# A helical minibinder against an AMP-binding enzyme C-terminal domain

The starting design was a 78-residue minibinder that set two helices against an AMP-binding enzyme C-terminal domain-containing protein from Endopterygota. All structures here were modeled, so every effect on binding is a prediction rather than a measurement.

Target sequence: MAASTRAVSPTELENLILEIEGIIDAAVVGVPDDLAGEVPRAYVVTKPGQNLNEEDIQKFVSSKVTHYKKLAGGVKFINSIPRNPSGKILRNELKIQHS

Starting binder sequence: SREEILEVLAAINYDIKVINGAINKLREVARNAKYMSEEEAAEKYRYYARRLLKQLEYFVADTRELRRLLREARREAQ

Co-folded model of the target and the binder:
């Protein structure tokens, strides 16, 4: 069985992040890693006045997923997540604009 | 369960991939050491060795979990 081919679902990680009090929106994309090939990175939008930092988000996600699904690409805080008119996340624009 | 076993197998294969990558990087540093300062080579050795050791800890933990799940599955089949 080729276990290395079990995909990390961006949607699974996005849904977990959205469970955190104070998060309005979340998007997960793959970013390059020299040993793992690709690792997940999260982009998050928080409510005004929230005191969430990367460590808070990392601890929450790490407590809920197997280690290879952790956000090894980090967490970036942004003002809004780009979407098309149908509501689909424009993941390539995130990679270009906030790399 | 079958899903738990598959998940642990996925983790183990990821561990092996990263372990092999770190070993290959250490070999590359060794081959290129004559073109580096002592400080640069030491930094690269330390970085990849730490990555290797961390992933070996995950590998050991994952293999222990797999053994636990297989023992549980054998009891349920009796």

Along binder helix 1, E3 and E7 formed salt bridges with target R6, while E7, A10, A11 and Y14 surrounded target Y68. Farther along, K17, V18 and A22 met the target loop carrying L35 and A36. Helix 2 reached the same loop through Y48 and R51, and its Y58 and D62 joined binder D15 around target H67. Below, residues belong to the binder unless marked as the target's.

## The patches around target Y68 and L35

Step 1. With A10I and V18F applied, predicted binding was about the same, and the starting design remained the incumbent, or best so far. I10 still met target Y68, and F18 kept valine's partners, target L35 and A36. Positions 3, 7 and 10 let go of target R6, while R51 gained a salt bridge to target D34. The added bulk brought no evident net benefit.

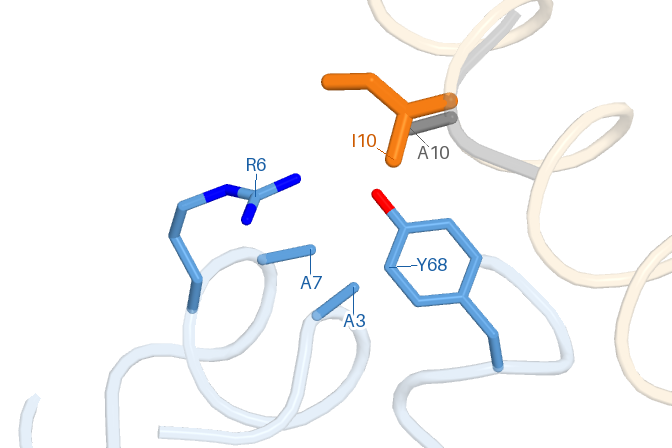
A10I, with the old side chain in gray, the new one in orange, and target R6, A7 and Y68 in blue. Only one of the repeated predictions is pictured each time, with dashes for its possible hydrogen bonds; some don't hold up in repeat predictions, and the text doesn't count them.

Step 2. Incorporating E7D boosted predicted affinity, and the variant became the incumbent. Aspartate kept the hydrogen bonds to target T66 and Y68, although this model lacked glutamate's salt bridges to target R6 and K69. The contacts alone did not explain the gain. A shorter side chain may have held those hydrogen bonds at less cost in flexibility.

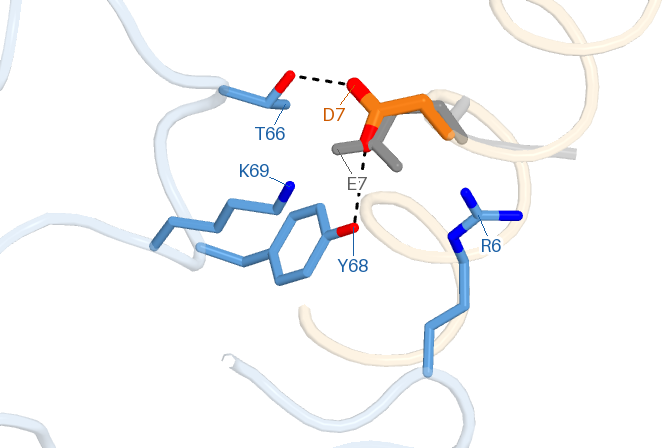
E7D beside target R6, T66, Y68 and K69.

Step 3. Versus the incumbent, the Y47D and R51I variant was predicted to bind about equally well, and was not kept. Position 47 had no stable partner before or after, and isoleucine lay against target L35 as arginine had. The hydrogen bonds from K17 to target A36 and from Y48 to target D34 disappeared, perhaps offset by Y14 regaining target H67.

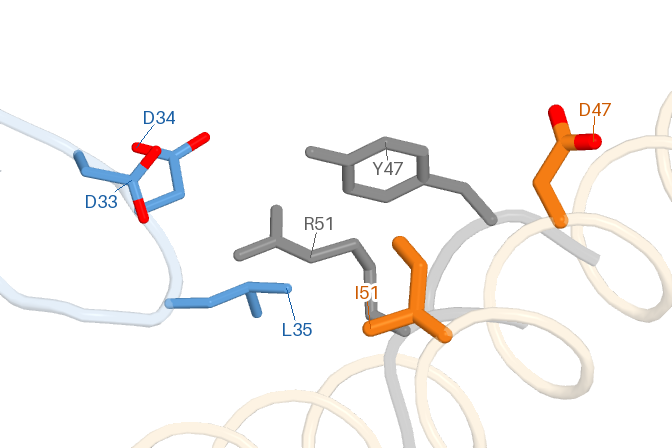
R51I and Y47D with target D33, D34 and L35.

Step 4. With Y14F and E65R applied, modeled binding was enhanced, and both were carried forward. F14 kept target A36 and Y68 and added target H67, so the ring apparently did not need its hydroxyl. R65 grazed target T66, where glutamate had made no lasting contact. Neither mutation was tried alone, leaving the credit unresolved.

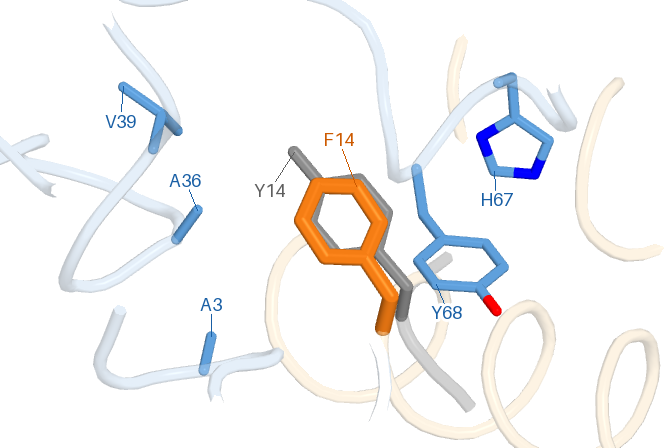
Y14F among target A36, H67 and Y68.

## The target's D33–A36 loop and the face of helix 1

Step 5. Incorporating Y48R and R51N sharply reduced predicted affinity. Y48 had hydrogen-bonded to target D34 and rested against target L35, whereas R48 held neither, despite a charge suited to this acidic loop. N51 only brushed target L35. Uncovering that hydrophobic leucine was a plausible cause.

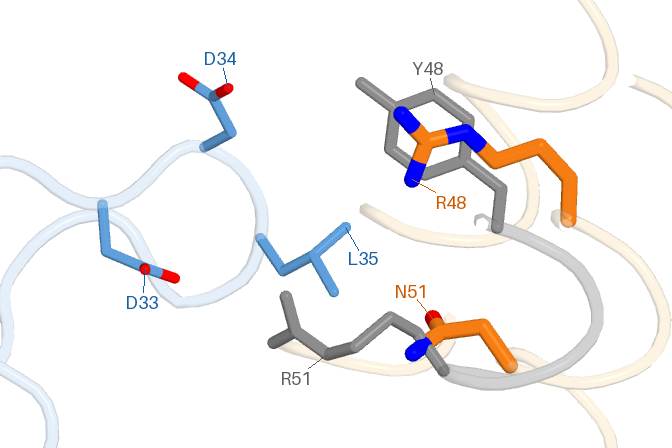
R51N and Y48R with target D33, D34 and L35.

Step 6. Versus the incumbent, the A10L and R27K variant was an equally good binder in the prediction, so the incumbent stood. Leucine kept target Y68 and extended to target A7, while position 27 stayed out of the interface. D7 lost a salt bridge to target K69 that had appeared in the incumbent, possibly canceling the extra packing.

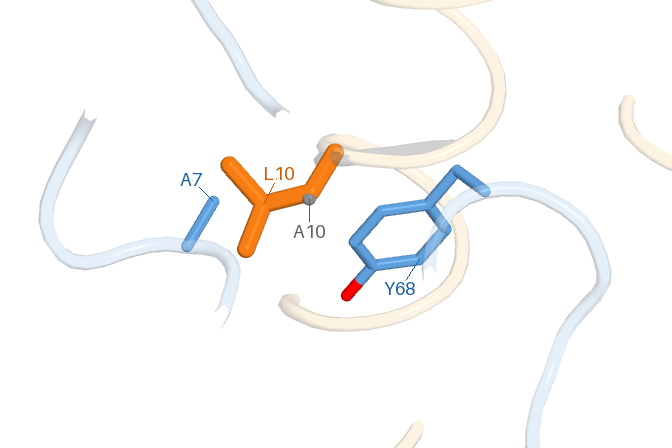
A10L beside target A7 and Y68.

Step 7. With D7S, A10V, A22F and K25Y applied, predicted binding was greatly reduced. The variant could not be placed reliably, so its contacts were unknown. D7 had engaged target T66, Y68 and K69, while A22 and K25 had skimmed the loop at target L35. Losing the carboxylate or crowding that loop with rings could each have contributed.

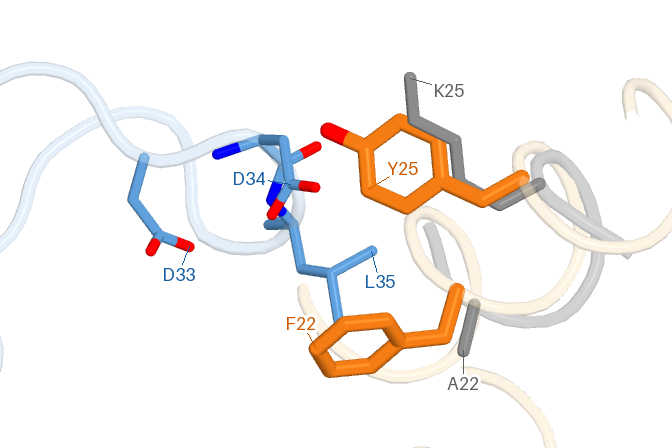
K25Y and A22F laid onto the earlier design's pose, with target D33, D34 and L35.

Step 8. Incorporating A11S and K17F left computed affinity essentially unaltered, and neither was retained. The small serine stayed against target Y68 and hydrogen-bonded to target H67, which F14 no longer reached. F17 touched target A2 and A36 but could not reproduce lysine's hydrogen bond to the target A36 backbone. These trades seemed to balance.

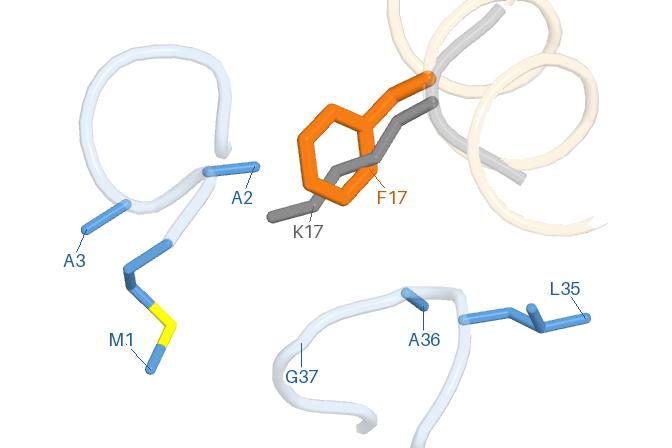
K17F near target A2, L35 and A36.

## Around target H67 and Y68

Step 9. Versus the incumbent, the D7S, F14M, G21S and Q55R variant was predicted to be a much weaker binder. S7 lost the hydrogen bonds to target T66 and Y68, and M14 scarcely reached target Y68. New hydrogen bonds, from S21 to the target L35 backbone and from R55 to target H67, apparently could not make up for the loosened hold on the tyrosine.

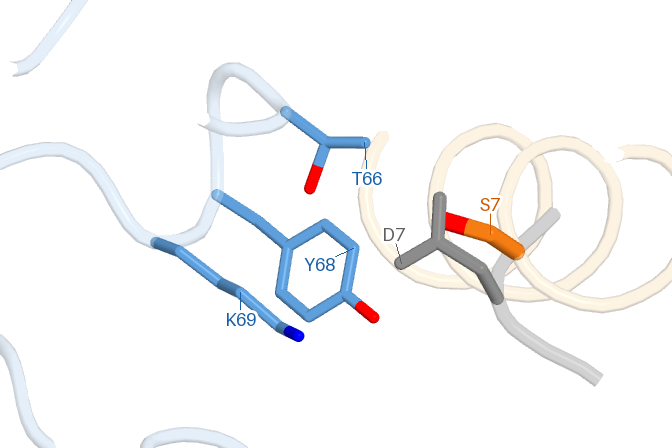
D7S with target T66, Y68 and K69.

Step 10. With A11W and Q55Y applied, modeled binding fell steeply, and no dependable arrangement of the complex emerged. A11 had sat directly against target Y68, whereas Q55 had only skirted target H67. Tryptophan probably needed more room than the alanine site offered, although Q55Y could not be excluded as a cause.

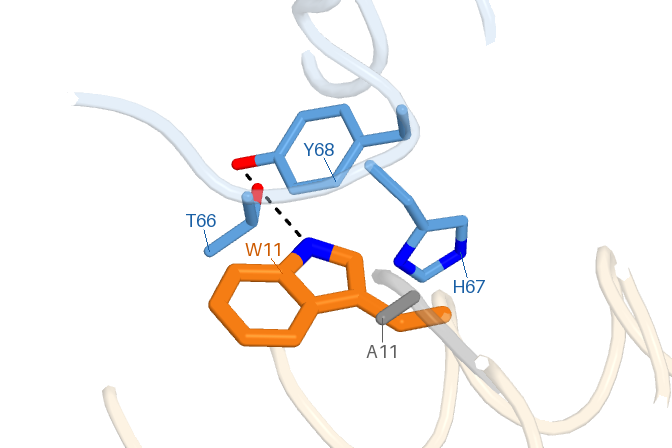
A11W with target T66, H67 and Y68.

Step 11. Incorporating A10L, D15S, G21A and V60A raised predicted affinity, and all four entered the incumbent. L10 reached target A7, and the new methyl of A21 settled on target L35. S15 gave up aspartate's hydrogen bond to target H67, which now lay against A11 instead of F14. Position 60 stayed clear of the target.

Since A10L had been neutral alongside R27K, the other mutations probably mattered. Alanine generally stabilizes a helix better than glycine, making G21A a plausible but unproven contributor.

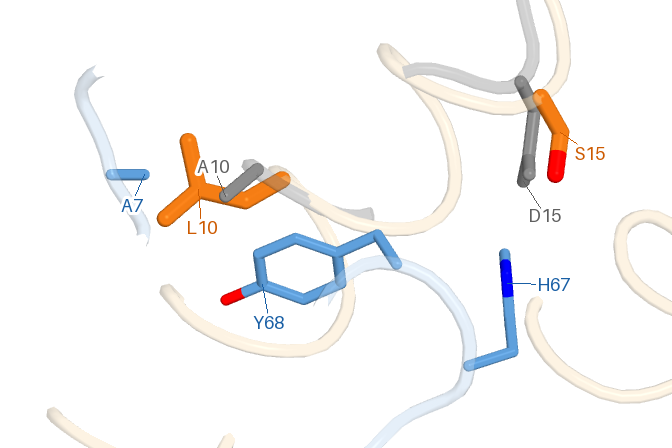
A10L and D15S with target A7, H67 and Y68.

Step 12. Versus the incumbent, the A11F and D62N variant was computed to bind far more weakly, and its placement was uncertain. A11 had been tucked against target H67 and Y68, and D62 had hydrogen-bonded to that histidine. As in step 10, a ring at position 11 suggested crowding, though removing the charge at 62 may also have hurt.

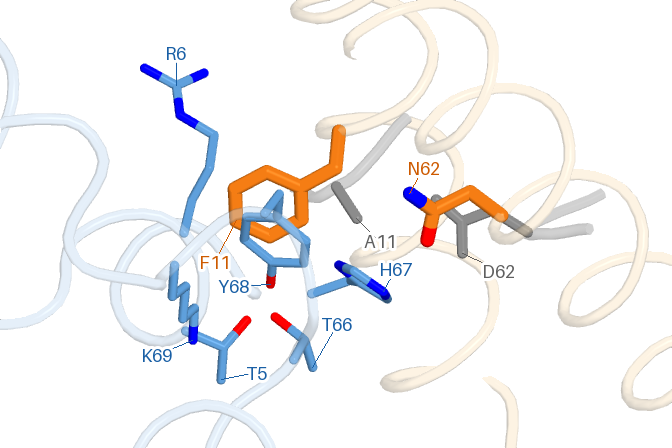
A11F and D62N with target T66, H67, Y68 and K69.

Step 13. With L10G, F14S, K25M and Q55H applied, expected binding dropped heavily. G10 kept only glancing contact with target R6 and Y68, and S14 still met target Y68 but lost target A36. M25 and H55 offered little or no contact. Y47 and R51 replaced Y48 at target D34, and Y58 released target K70. Stripping hydrophobic surface from helix 1 seemed the likeliest cause.

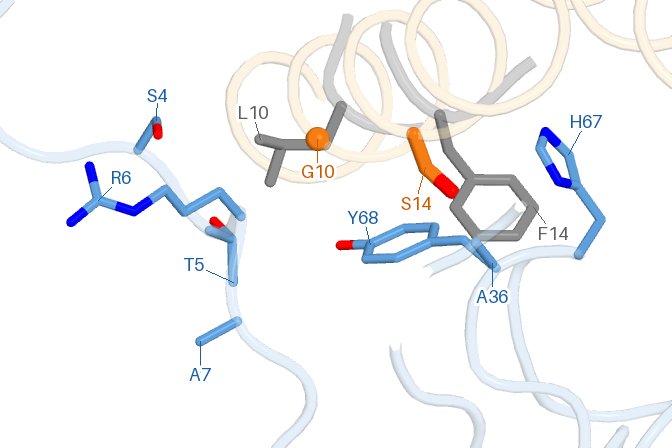
F14S and L10G with target R6, A7, A36 and Y68.

Step 14. Incorporating D7Y and L10Y cut predicted affinity by a wide margin. Y10 spread across target S4, R6, A7 and Y68. Y7 leaned on target T66 and hydrogen-bonded to target K69, but aspartate's hydrogen bonds were gone, as was that of Y58 to target K70. Broader contact apparently did not substitute for those specific polar interactions.

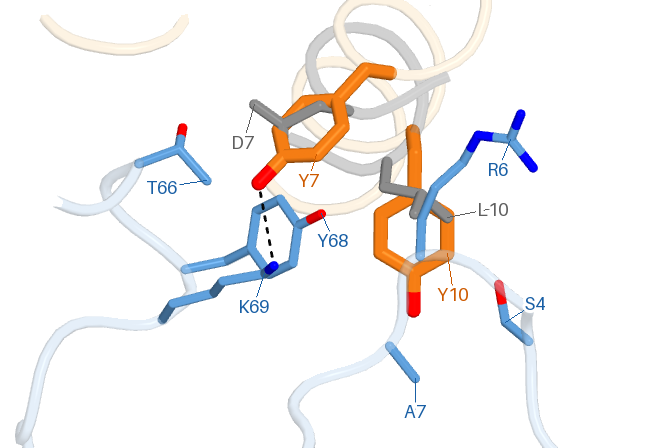
D7Y and L10Y with target S4, R6, A7, T66, Y68 and K69.

## The middle of helix 1 and its neighbors

Step 15. Versus the incumbent, the A22E variant was by prediction much the weaker binder, with no trustworthy bound position. Alanine had only lightly touched target L35, yet this mutation sufficed alone. A longer, charged side chain was presumably unwelcome beside the leucine and the acidic target D33 and D34. Limited space would also fit the result with A22F in step 7.

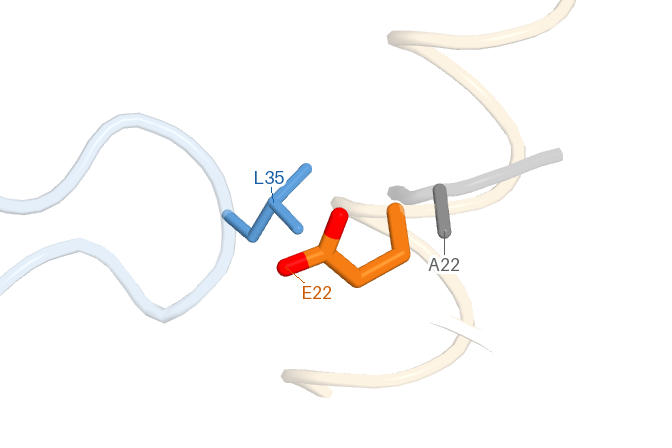
A22E laid onto the earlier design's pose, beside target L35.

Step 16. With F14G and Y47F applied, predicted binding was severely reduced. Glycine lost the ring's contacts with target A36 and Y68, while position 47 remained at the fringe of target D34. That pointed toward F14G, which may have both left a gap and weakened the helix, though it was not isolated.

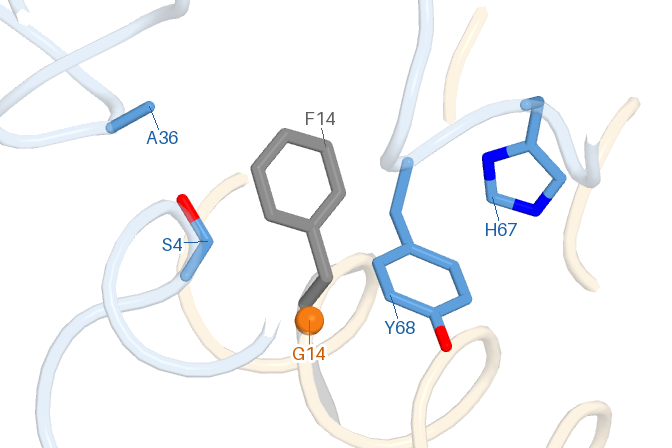
F14G with target A36, H67 and Y68.

Step 17. Incorporating K17R, Y48M, Y58V and D62L greatly lowered computed affinity and left the binding mode unresolved. K17 had been marginal in this incumbent, but Y48, Y58 and D62 had hydrogen-bonded to target D34, K70 and H67, respectively. Their nonpolar replacements were ill suited to those roles, which likely undermined the grip of helix 2.

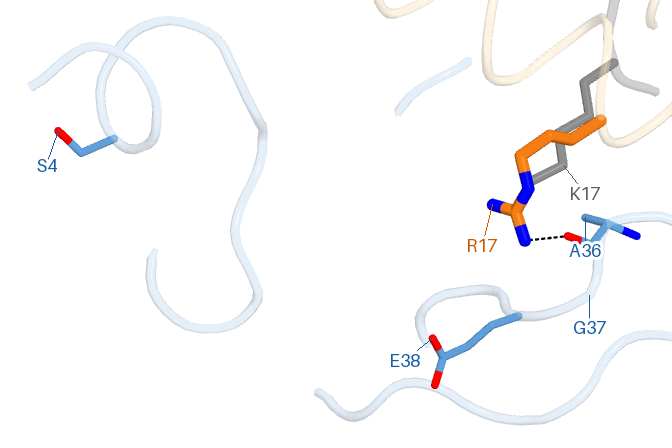
K17R near target S4, A36, G37 and E38.

Step 18. Versus the incumbent, the D7E and K17N variant was predicted to be the weaker binder. Glutamate formed a salt bridge with target K69 and kept target Y68, but lost the hydrogen bond to target T66. N17 was peripheral, as lysine had been. The result agreed with the preference for aspartate in step 2, although K17N may have shared in the loss.

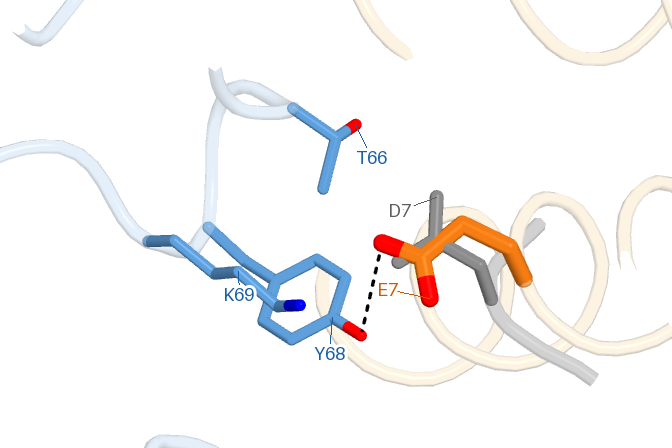
D7E beside target T66, Y68 and K69.

## The whole interface

The best design was the incumbent from step 11, carrying E7D, A10L, Y14F, D15S, G21A, V60A and E65R. It was predicted to bind far better than the start, and its interface was modeled with confidence.

Final binder sequence: SREEILDVLLAINFSIKVINAAINKLREVARNAKYMSEEEAAEKYRYYARRLLKQLEYFAADTRRLRRLLREARREAQ

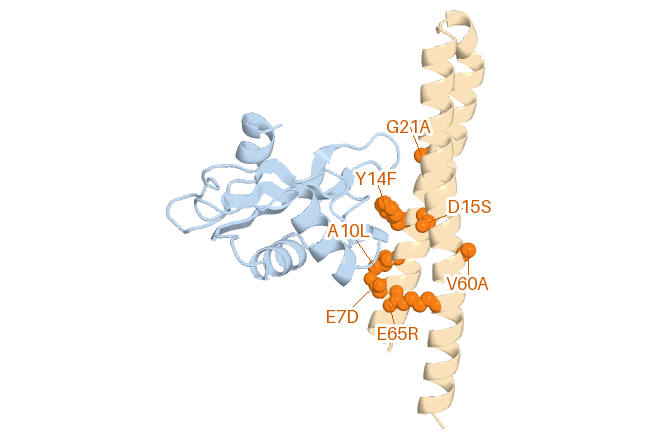
The final complex, with the target in pale blue, the binder in pale orange and side chains that differ from the start as orange spheres.

The predictions favored a close fit around target Y68: a short carboxylate at position 7 to hydrogen-bond with target T66 and Y68, a small residue at 11, and an aromatic ring at 14. Position 10 accommodated alanine, isoleucine or leucine. At target L35, they favored hydrophobic cover from V18, A21, Y48 and the aliphatic stem of R51. Helix 2 supplied polar anchors, with Y48 to target D34, R51 to target D33, Y58 to target K70 and D62 to target H67, although isoleucine was tolerated at 51.

The predictions disfavored glutamate at 22 and, less sharply, at 7, each shown by a single mutation. On the less direct evidence of combined mutations, they also argued against serine or tyrosine at 7, large rings at 11, loss of the ring at 14, and replacing Y48, Y58 or D62.